The site on 5-carboxymethyl-2-hydroxymuconate isomerase from Paenibacillaceae posed a mixed chemical problem: charged helical residues and polar loop residues lay alongside several phenylalanines, so a binder had to accommodate both hydrogen-bonding groups and oily surfaces. The binder was a nanobody, numbered here sequentially along its chain, as was the target. All structures and binding effects came from computation rather than measurement.

Target sequence: MEHWISKTRKIIGVGPNFKAFRAEKGITHSEDPFLFLKSPESLTTDEHIHLPLSLSEIICEVEMAVIIGKDAKHITEKDVPSIVAGYALVNDMTASAHFDTGRFKMFDRLTPVGPLVQEIDPCDVTLEMRVNGVLVQRDHTSQMLFSAHWLVSHISDIMTLREGDIILTGTPANPQYGKDGDTIELISPQLGYTKHTIHWGP

Starting nanobody: QVQLVETGGGLVQPGGSLKLSCAASGSSLSGYDTGWYRQAPGKQRELVATMSTNGKIISEDSVKGRFTISRDNAKNTVYLQMNSLKPEDTAVYYCNAVSPIGYYLSYWGQGTQVTVSS

In silico complex, binder last:
């Protein structure tokens, strides 16, 4: 399973997709998901995430990732399960000091990812994030405006999906800054558990 | 970074009018969806009216015909003209700016109190 990371050619993320997070931001004028790319170099399975001080700040965002297992383009929603290798917990970190230059998702190590999990219903997943043991994010994938299957189908109309590609499906309300020494726990009864610690500095 | 400052709130009698202003600094509002929300004591913040970058307006049904959102890009200001005010309109009114392009960067003002009472 770990070798699937070596096959990743692109990571496609989505702007606010959970209804509660959209409401938190005041989003009312949107008919399509906002999509962005992260580099495969952002992926990490390290438990200790070292970030350069030059980033200034990061925001932690728990998400469900969809891992593509088979090449596809123009795939319908009903056929999406046939091309999915599995799902994972992910922290879709944002370099929030870099919004105005467009670099906010571009940096190394900003996508800590958990183990691949198979044979779950992506429409029935609970996501939680805890920072230093305190629950800060919690929601259920039934509250996504665009479902995981819909997102995969929609993105496949835009670009060819390849084995190892990753689609991030959005974060719940209340994402949190990651401070030096913060322990970030990503938790889901369906997707398992992943933990990483943030280290700022050389 | 965008800073938003609301003015124009106050005490008004039922049937009266107020005009709220939201002045922005730090960036031009021309790239943002802008709008007004309100929150009464013990209630969730709710939409009042928003205007997209292209001028499309969404308004809550209870304020349609009474409240008008407008924007002056040269003054970097969004307005809410409130007519035929009712006690039910009593709330803190918040200005919001959301960038539909930049990963939905979202900014909120600190709010201005509107009180409708006899």
């Amino acid at each position: 399973m770990e070798h699937w990371i070596s096959k990743t050619r692109k990571i496609i993320g989505v702007g606010p997709n959970f209804k509660a997070f959209r409401a938190e931001k005041g989003i009312t004028h949107s008919e399509d998901p906002f999509l962005f790319l992260k580099s495969p170099e952002s992926l990490t399975t390290d438990e200790h995430i070292h970030l350069p001080l030059s980033l200034s700040e990061i925001i932690c965002e728990v998400e469900m990732a969809v891992i593509i297992g088979k090449d596809a383009k123009h795939i319908t929603e009903k056929d999406v399960p046939s091309i999915v290798a599995g799902y994972a917990l992910v922290n879709d970190m944002t370099a929030s000091a870099h919004f105005d230059t467009g670099r906010f998702k571009m940096f190394d190590r900003l996508t800590p990812v958990g183990p691949l999990v198979q044979e779950i219903d992506p429409c029935d997943v609970t996501l939680e994030m805890r920072v230093n043991g305190v629950l800060v994010q919690r929601d259920h994938t039934s509250q996504m405006l665009f479902s995981a299957h819909w997102l995969v189908s929609h993105i496949s109309d835009i670009m060819t999906l390849r084995e190892g590609d990753i689609i991030l499906t959005g974060t719940p309300a209340n994402p949190q800054y990651g401070k030096d020494g913060d322990t970030i726990e990503l938790i889901s009864p369906q997707l398992g558990y992943t933990k990483h610690t943030i280290h700022w500095g050389p | 970074q965008v800073q938003l400052v609301e003015t124009g709130g106050g005490l008004v009698q039922p049937g009266g009018s107020l005009k709220l202003s939201c002045a922005a600094s730090g960036s031009s509002l021309s790239g943002y969806d802008t709008g007004w929300y309100r929150q009464a004591p013990g209630k969730q913040r709710e939409l009042v009216a928003t205007m997209s970058t292209n001028g499309k307006i969404i308004s809550e049904d209870s304020v349609k015909g009474r409240f008008t959102i407008s924007r002056d890009n040269a003054k970097n200001t969004v307005y809410l003209q409130m007519n035929s005010l009712k006690p039910e309109d009593t709330a803190v009114y918040y200005c919001n700016a959301v960038s539909p392009i930049g990963y939905y960067l979202s900014y909120w003002g600190q709010g201005t109190q509107v009180t409708v009472s006899s």

Each mutant was built on and compared with the template, the best design up to that point. The first carried arginine in place of Ser99, a CDR3 residue with no steady target contact. Set against the template, it was predicted to be a stronger binder, and it became the new template. Arg99 only grazed target Asp100, while binder Val98 lost its packing on target Gly26. Attraction between opposite charges may have helped, although so marginal a contact explained little.

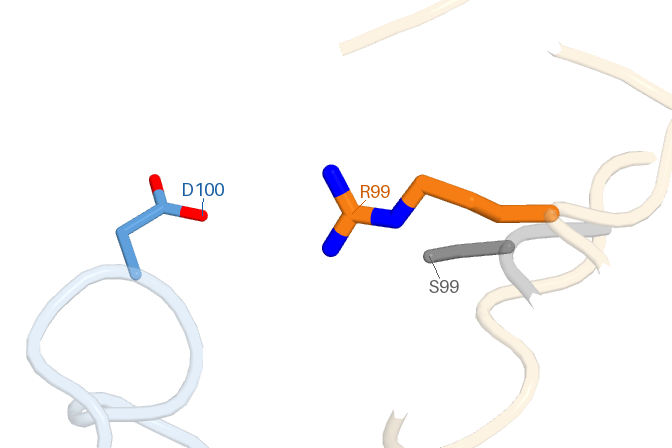
Arginine in place of Ser99 near target Asp100, with the old side chain gray, the new one orange and the target's residues blue. In every panel, a dashed line is a polar contact in that particular model; the discussion ignores those that don't recur across predictions.

The next mutant combined phenylalanine in place of Ile58, which packed on target His29 from CDR2, with leucine in place of Arg99, which grazed target Asp100. As a result, much predicted affinity was lost. No reliable binding geometry emerged, and the effect of a bulkier ring could not be separated from that of the missing charge.

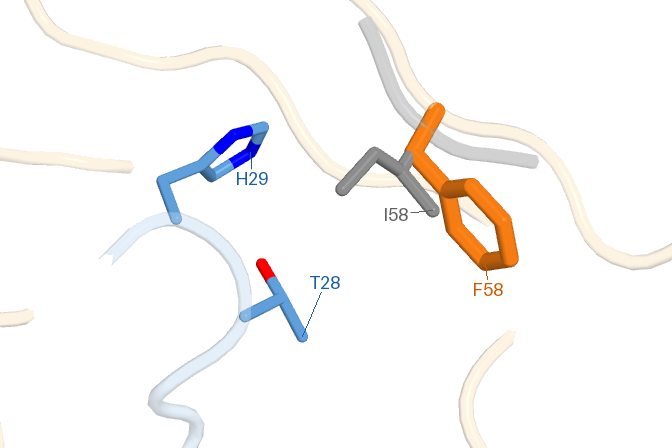
Phenylalanine in place of Ile58, overlaid on the template's pose beside target Thr28 and His29.

Glycine in place of Asp33 in CDR1 was paired with aspartate in place of Ser52 in CDR2. Both original residues rested against target His29, and Ser52 also made a backbone hydrogen bond with it. This mutant was likely a far poorer binder than the template. It could not be placed with confidence, perhaps because two supports for the same histidine had changed together.

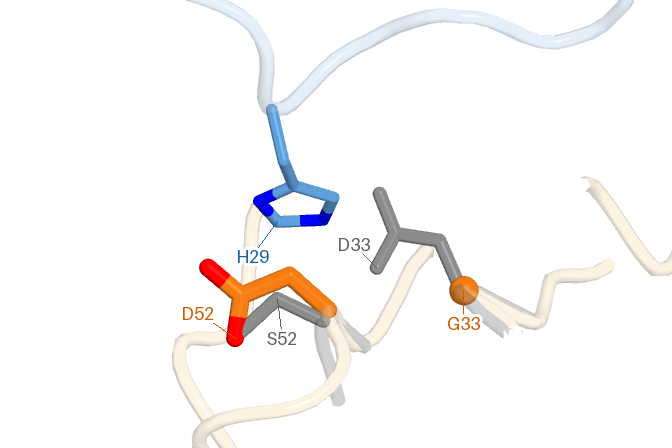
Glycine in place of Asp33 and aspartate in place of Ser52, overlaid on the template's pose at target His29.

Aspartate in place of Ser52, the neighbor of target His29, was then introduced alone. The computed verdict for binding was impairment, though milder than with the pair. Asp52 had no steady target contact, and binder Asp33 and Thr50 lost their packing and hydrogen bond, respectively, to His29. A larger side chain apparently unsettled the whole cluster around this histidine.

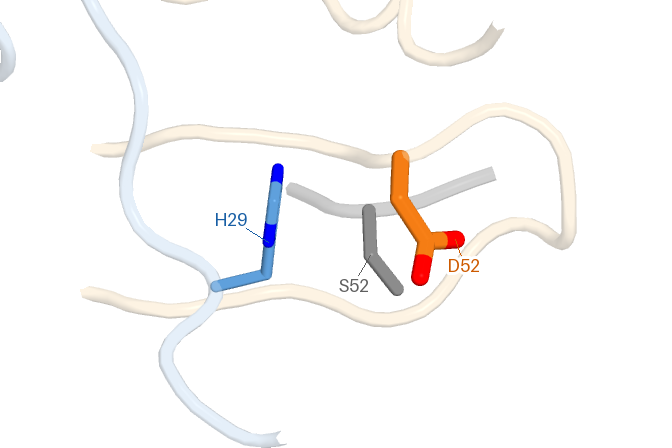
Aspartate in place of Ser52, with target His29.

Another mutant had tyrosine in place of Lys56, which formed a salt bridge from CDR2 to target Glu31, and isoleucine in place of Tyr103, which reached from CDR3 to hydrogen-bond with target Glu61 and pack on target Phe99. Predicted binding went down sharply, and the pose was uncertain. Tyrosine lacked the charge for the salt bridge and isoleucine lacked both ring and hydroxyl, so either could have been responsible.

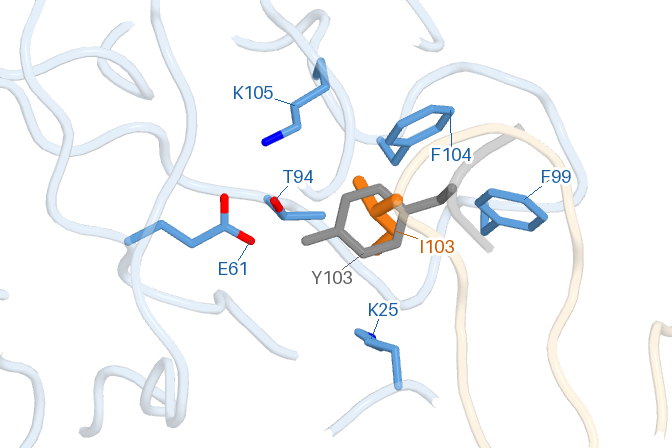
Isoleucine in place of Tyr103, among target residues including Glu61, Thr94, Phe99 and Phe104.

Three mutations followed together: arginine in place of Ser52, histidine in place of Asn96 and arginine in place of Ser106. Ser52 lay against target His29. In CDR3, Asn96 brushed target Lys25 and Gly26, and Ser106 packed on Lys25 and hydrogen-bonded to its backbone. The set was a major setback for modelled binding and gave no dependable complex. All three side chains had grown, which suggested crowding without identifying where.

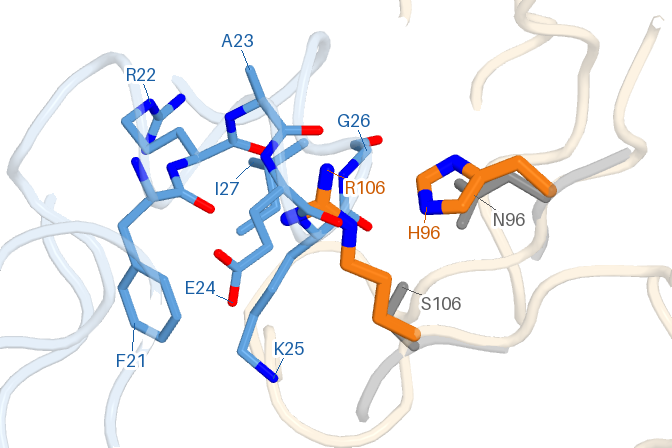
Arginine in place of Ser106 and histidine in place of Asn96, overlaid on the template's pose beside target Glu24, Lys25 and Gly26.

The next mutant carried threonine in place of Met51, phenylalanine in place of Tyr104 and lysine in place of Leu105. Met51 in CDR2 only skimmed target His29. In CDR3, Tyr104 packed on target Pro16, Ile27 and Phe34 and made a backbone hydrogen bond with target Lys25, while Leu105 lay on target Phe99. Compared with the template, this was a stronger predicted binder, and all three mutations were carried forward. Each new residue kept its predecessor's contacts. Removing a hydroxyl from nonpolar surroundings may have been favorable, but no single mutation could be credited.

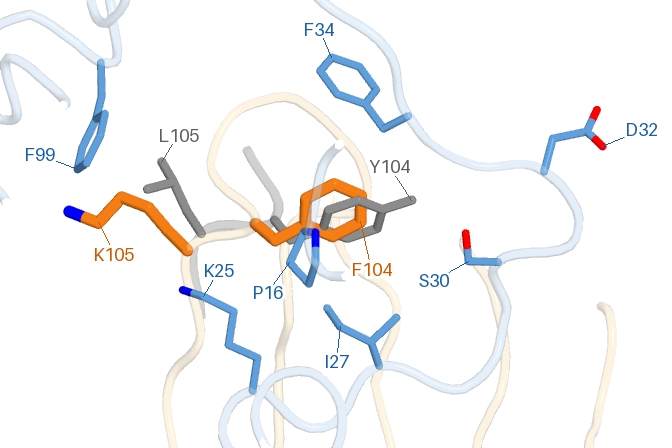
Phenylalanine in place of Tyr104 and lysine in place of Leu105, with target residues including Pro16, Ile27, Phe34 and Phe99.

Leucine in place of Thr50 was combined with tyrosine in place of Lys56. From CDR2, Thr50 hydrogen-bonded to target Thr28 and His29 and packed on the latter, while Lys56 paired with target Glu31. With these mutations, computed affinity fell steeply and the pose was unresolved. The loss of the hydroxyl, the charge or both was a plausible cause.

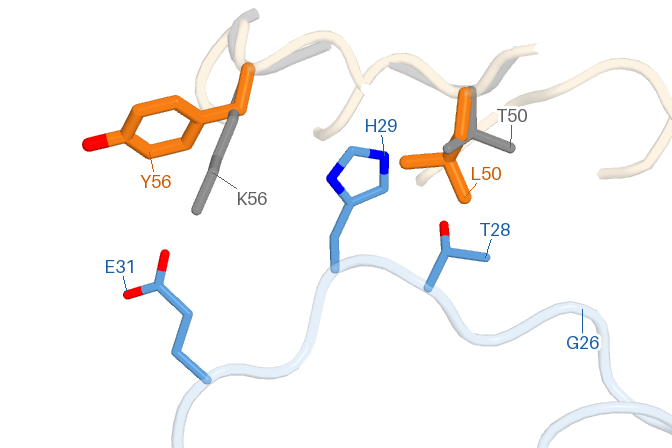
Leucine in place of Thr50 and tyrosine in place of Lys56, overlaid on the template's pose near target Thr28, His29 and Glu31.

Isoleucine in place of Leu29 altered a CDR1 residue that had no lasting contact with the target. The mutant was likely a poorer binder than the template. Ile29 also stayed clear of the target, so the contacts offered no explanation; an indirect effect on loop shape was possible.

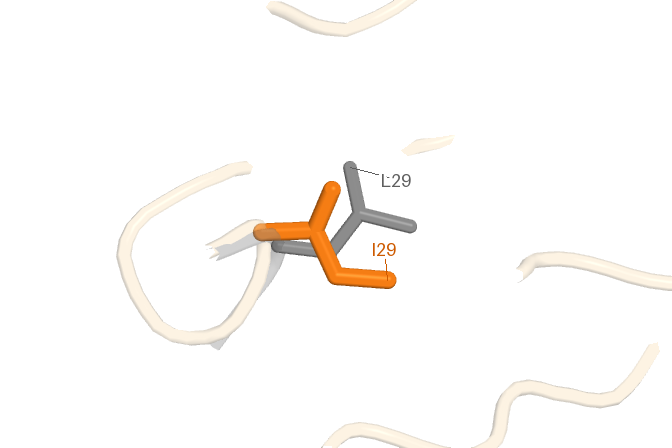
Isoleucine in place of Leu29, with no target residue near enough to be drawn.

Glycine in place of Asp33, lysine in place of Asn96 and tryptophan in place of Phe104 came next. In the template, Asp33 touched target His29, Asn96 hydrogen-bonded to the backbone of target Lys25, and Phe104 sat against target Pro16, Ile27 and Phe34. The predicted verdict was severe impairment, with no trustworthy pose. Lost packing, a lysine brought near Lys25 and an oversized ring were all candidate causes.

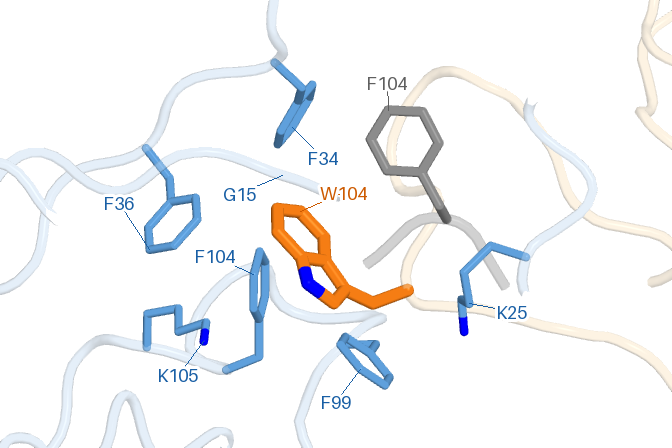
Tryptophan in place of Phe104, among target residues including Lys25, Phe34, Phe36 and Phe99.

Methionine in place of Thr51 and tyrosine in place of Phe104 restored two starting residues. Thr51 had grazed target His29, and Phe104 had packed on target Pro16, Ile27 and Phe34. Modelled binding went down greatly. Tyr104 kept the same contacts, but Met51 made no steady ones; binder Thr50 gained packing on target Thr28, and binder Lys56 lost its salt bridge to target Glu31. Since Lys105 remained, the earlier gain probably came from Thr51, Phe104 or both.

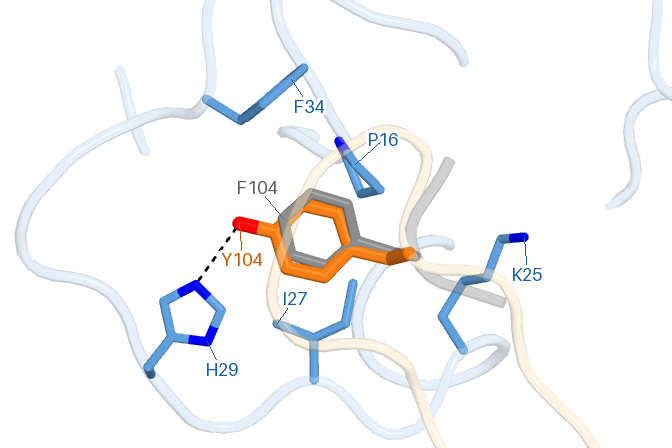
Tyrosine in place of Phe104, with target Pro16, Lys25, Ile27, His29 and Phe34.

Lysine in place of Ile58 changed only the side chain that lay across target Thr28 and His29. It was a large setback for predicted binding, and no convincing complex was obtained. Together with the earlier phenylalanine mutant, this suggested that the surface suited a compact aliphatic group better than a long charged chain or a ring.

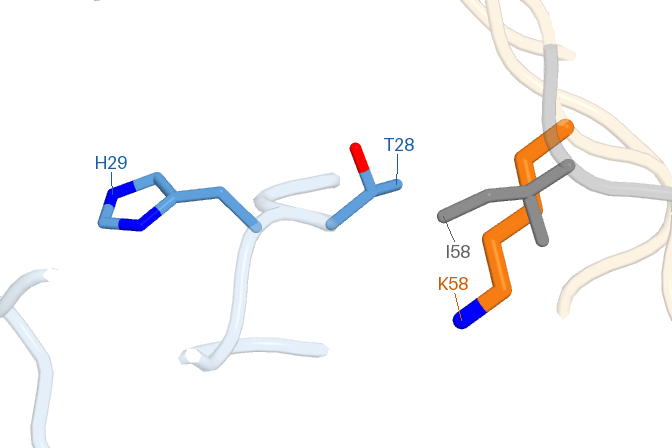
Lysine in place of Ile58, beside target Thr28 and His29.

A further mutant held histidine in place of Ile58, glutamine in place of Asn96 and phenylalanine in place of Ile101. Ile58 covered target Thr28 and His29, Asn96 bonded to the backbone of target Lys25, and Ile101 in CDR3 packed on target Phe34. Against the template, it was a much weaker predicted binder, and its placement was unreliable. Extra bulk at any of these contacts might have spoiled the fit.

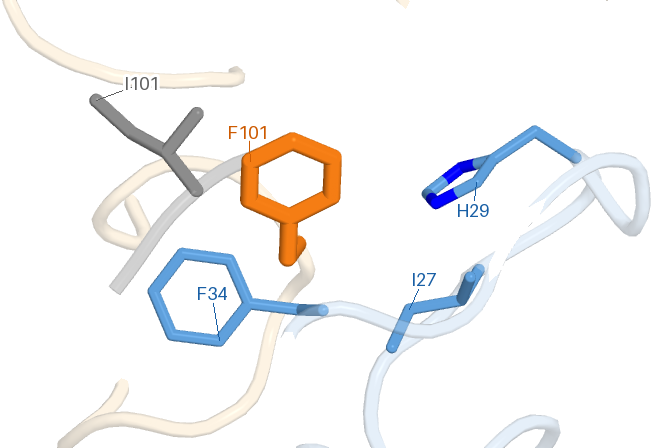
Phenylalanine in place of Ile101, with target Ile27, His29 and Phe34.

Glutamine in place of Ser106 lengthened a residue that packed on target Lys25 and hydrogen-bonded to its backbone. As a result, a great deal of predicted affinity was lost, along with any well-defined pose. Glutamine could also donate hydrogen bonds, so polarity alone seemed insufficient. Like arginine earlier, it was probably too long for so close an approach.

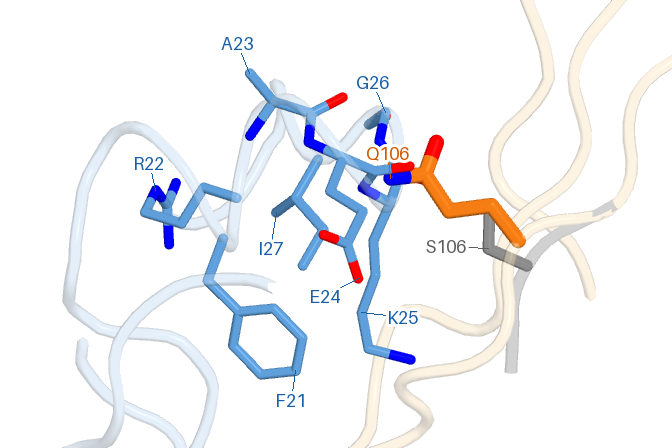
Glutamine in place of Ser106, overlaid on the template's pose beside target Glu24, Lys25 and Gly26.

Serine in place of Thr50, the hydrogen-bond partner of target Thr28 and His29, was paired with leucine in place of Lys105, which packed on target Phe99. This mutant was likely a better binder and became the template. Ser50 kept both hydrogen bonds but no longer packed on His29, and Leu105 still lay on Phe99. A smaller hydroxyl-bearing residue may have fitted more easily, or leucine may have suited the aromatic ring better; the two were not separated.

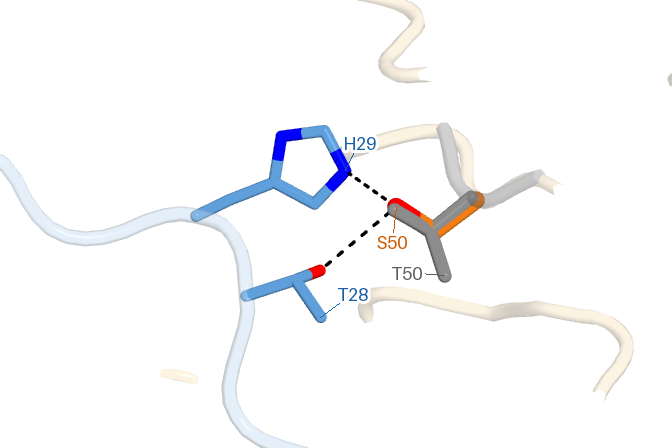
Serine in place of Thr50, with target Thr28 and His29.

Threonine in place of Ser52 added a methyl group to a residue packed against target His29. The computed verdict for binding was impairment. Thr52 made no steady contact, binder Asp33 lost its packing on His29, and binder Ser50 lost its hydrogen bond to it. The pattern repeated that seen with aspartate, implying that size mattered here even without a charge.

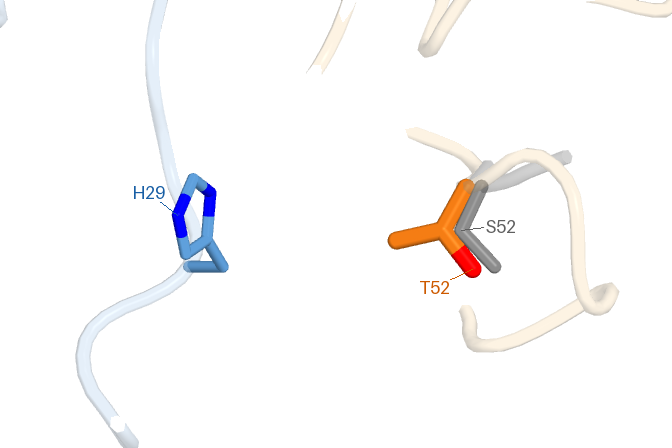
Threonine in place of Ser52, with target His29.

The best design overall was therefore the template carrying serine in place of Thr50, threonine in place of Met51, arginine in place of Ser99 and phenylalanine in place of Tyr104, with leucine restored at position 105. It was predicted to bind far better than the starting nanobody, through a confidently modelled interface.

Final nanobody: QVQLVETGGGLVQPGGSLKLSCAASGSSLSGYDTGWYRQAPGKQRELVASTSTNGKIISEDSVKGRFTISRDNAKNTVYLQMNSLKPEDTAVYYCNAVRPIGYFLSYWGQGTQVTVSS

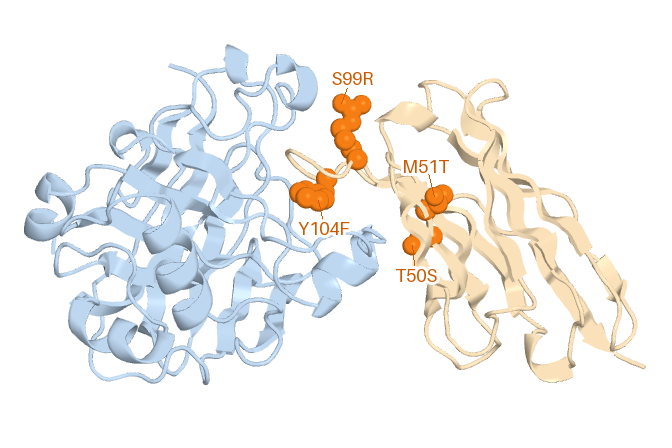
The final complex, with the target pale blue, the binder pale orange and the side chains that differ from the start as orange spheres.

The predictions favored small polar residues along the target's Lys25 to His29 stretch: binder Ser50 bonding to Thr28 and His29, Ser52 and Asp33 resting on His29, and Asn96 and Ser106 bonding to the Lys25 backbone. Binder Ile58 and framework Leu47 supplied aliphatic packing there, while framework Tyr37 and Trp108 bonded to the backbones of target Gly26 and Glu24. The target's nonpolar surfaces were matched by binder Phe104 on Pro16, Ile27 and Phe34, Leu105 on Phe99, and Tyr103 on Ile59, Thr94, Phe99 and Phe104, with a hydrogen bond to Glu61. Arg99 was also favored in the binder, as was Thr51 in combination with Phe104, although neither Arg99 nor Thr51 made a substantial contact. The clearest changes to avoid were enlarging Ser52 or Ser106, putting lysine at position 58, and exchanging Leu29 for isoleucine. Replacements at binder positions 33, 56, 96, 101 and 103 were also disfavored, but only in combination with other mutations.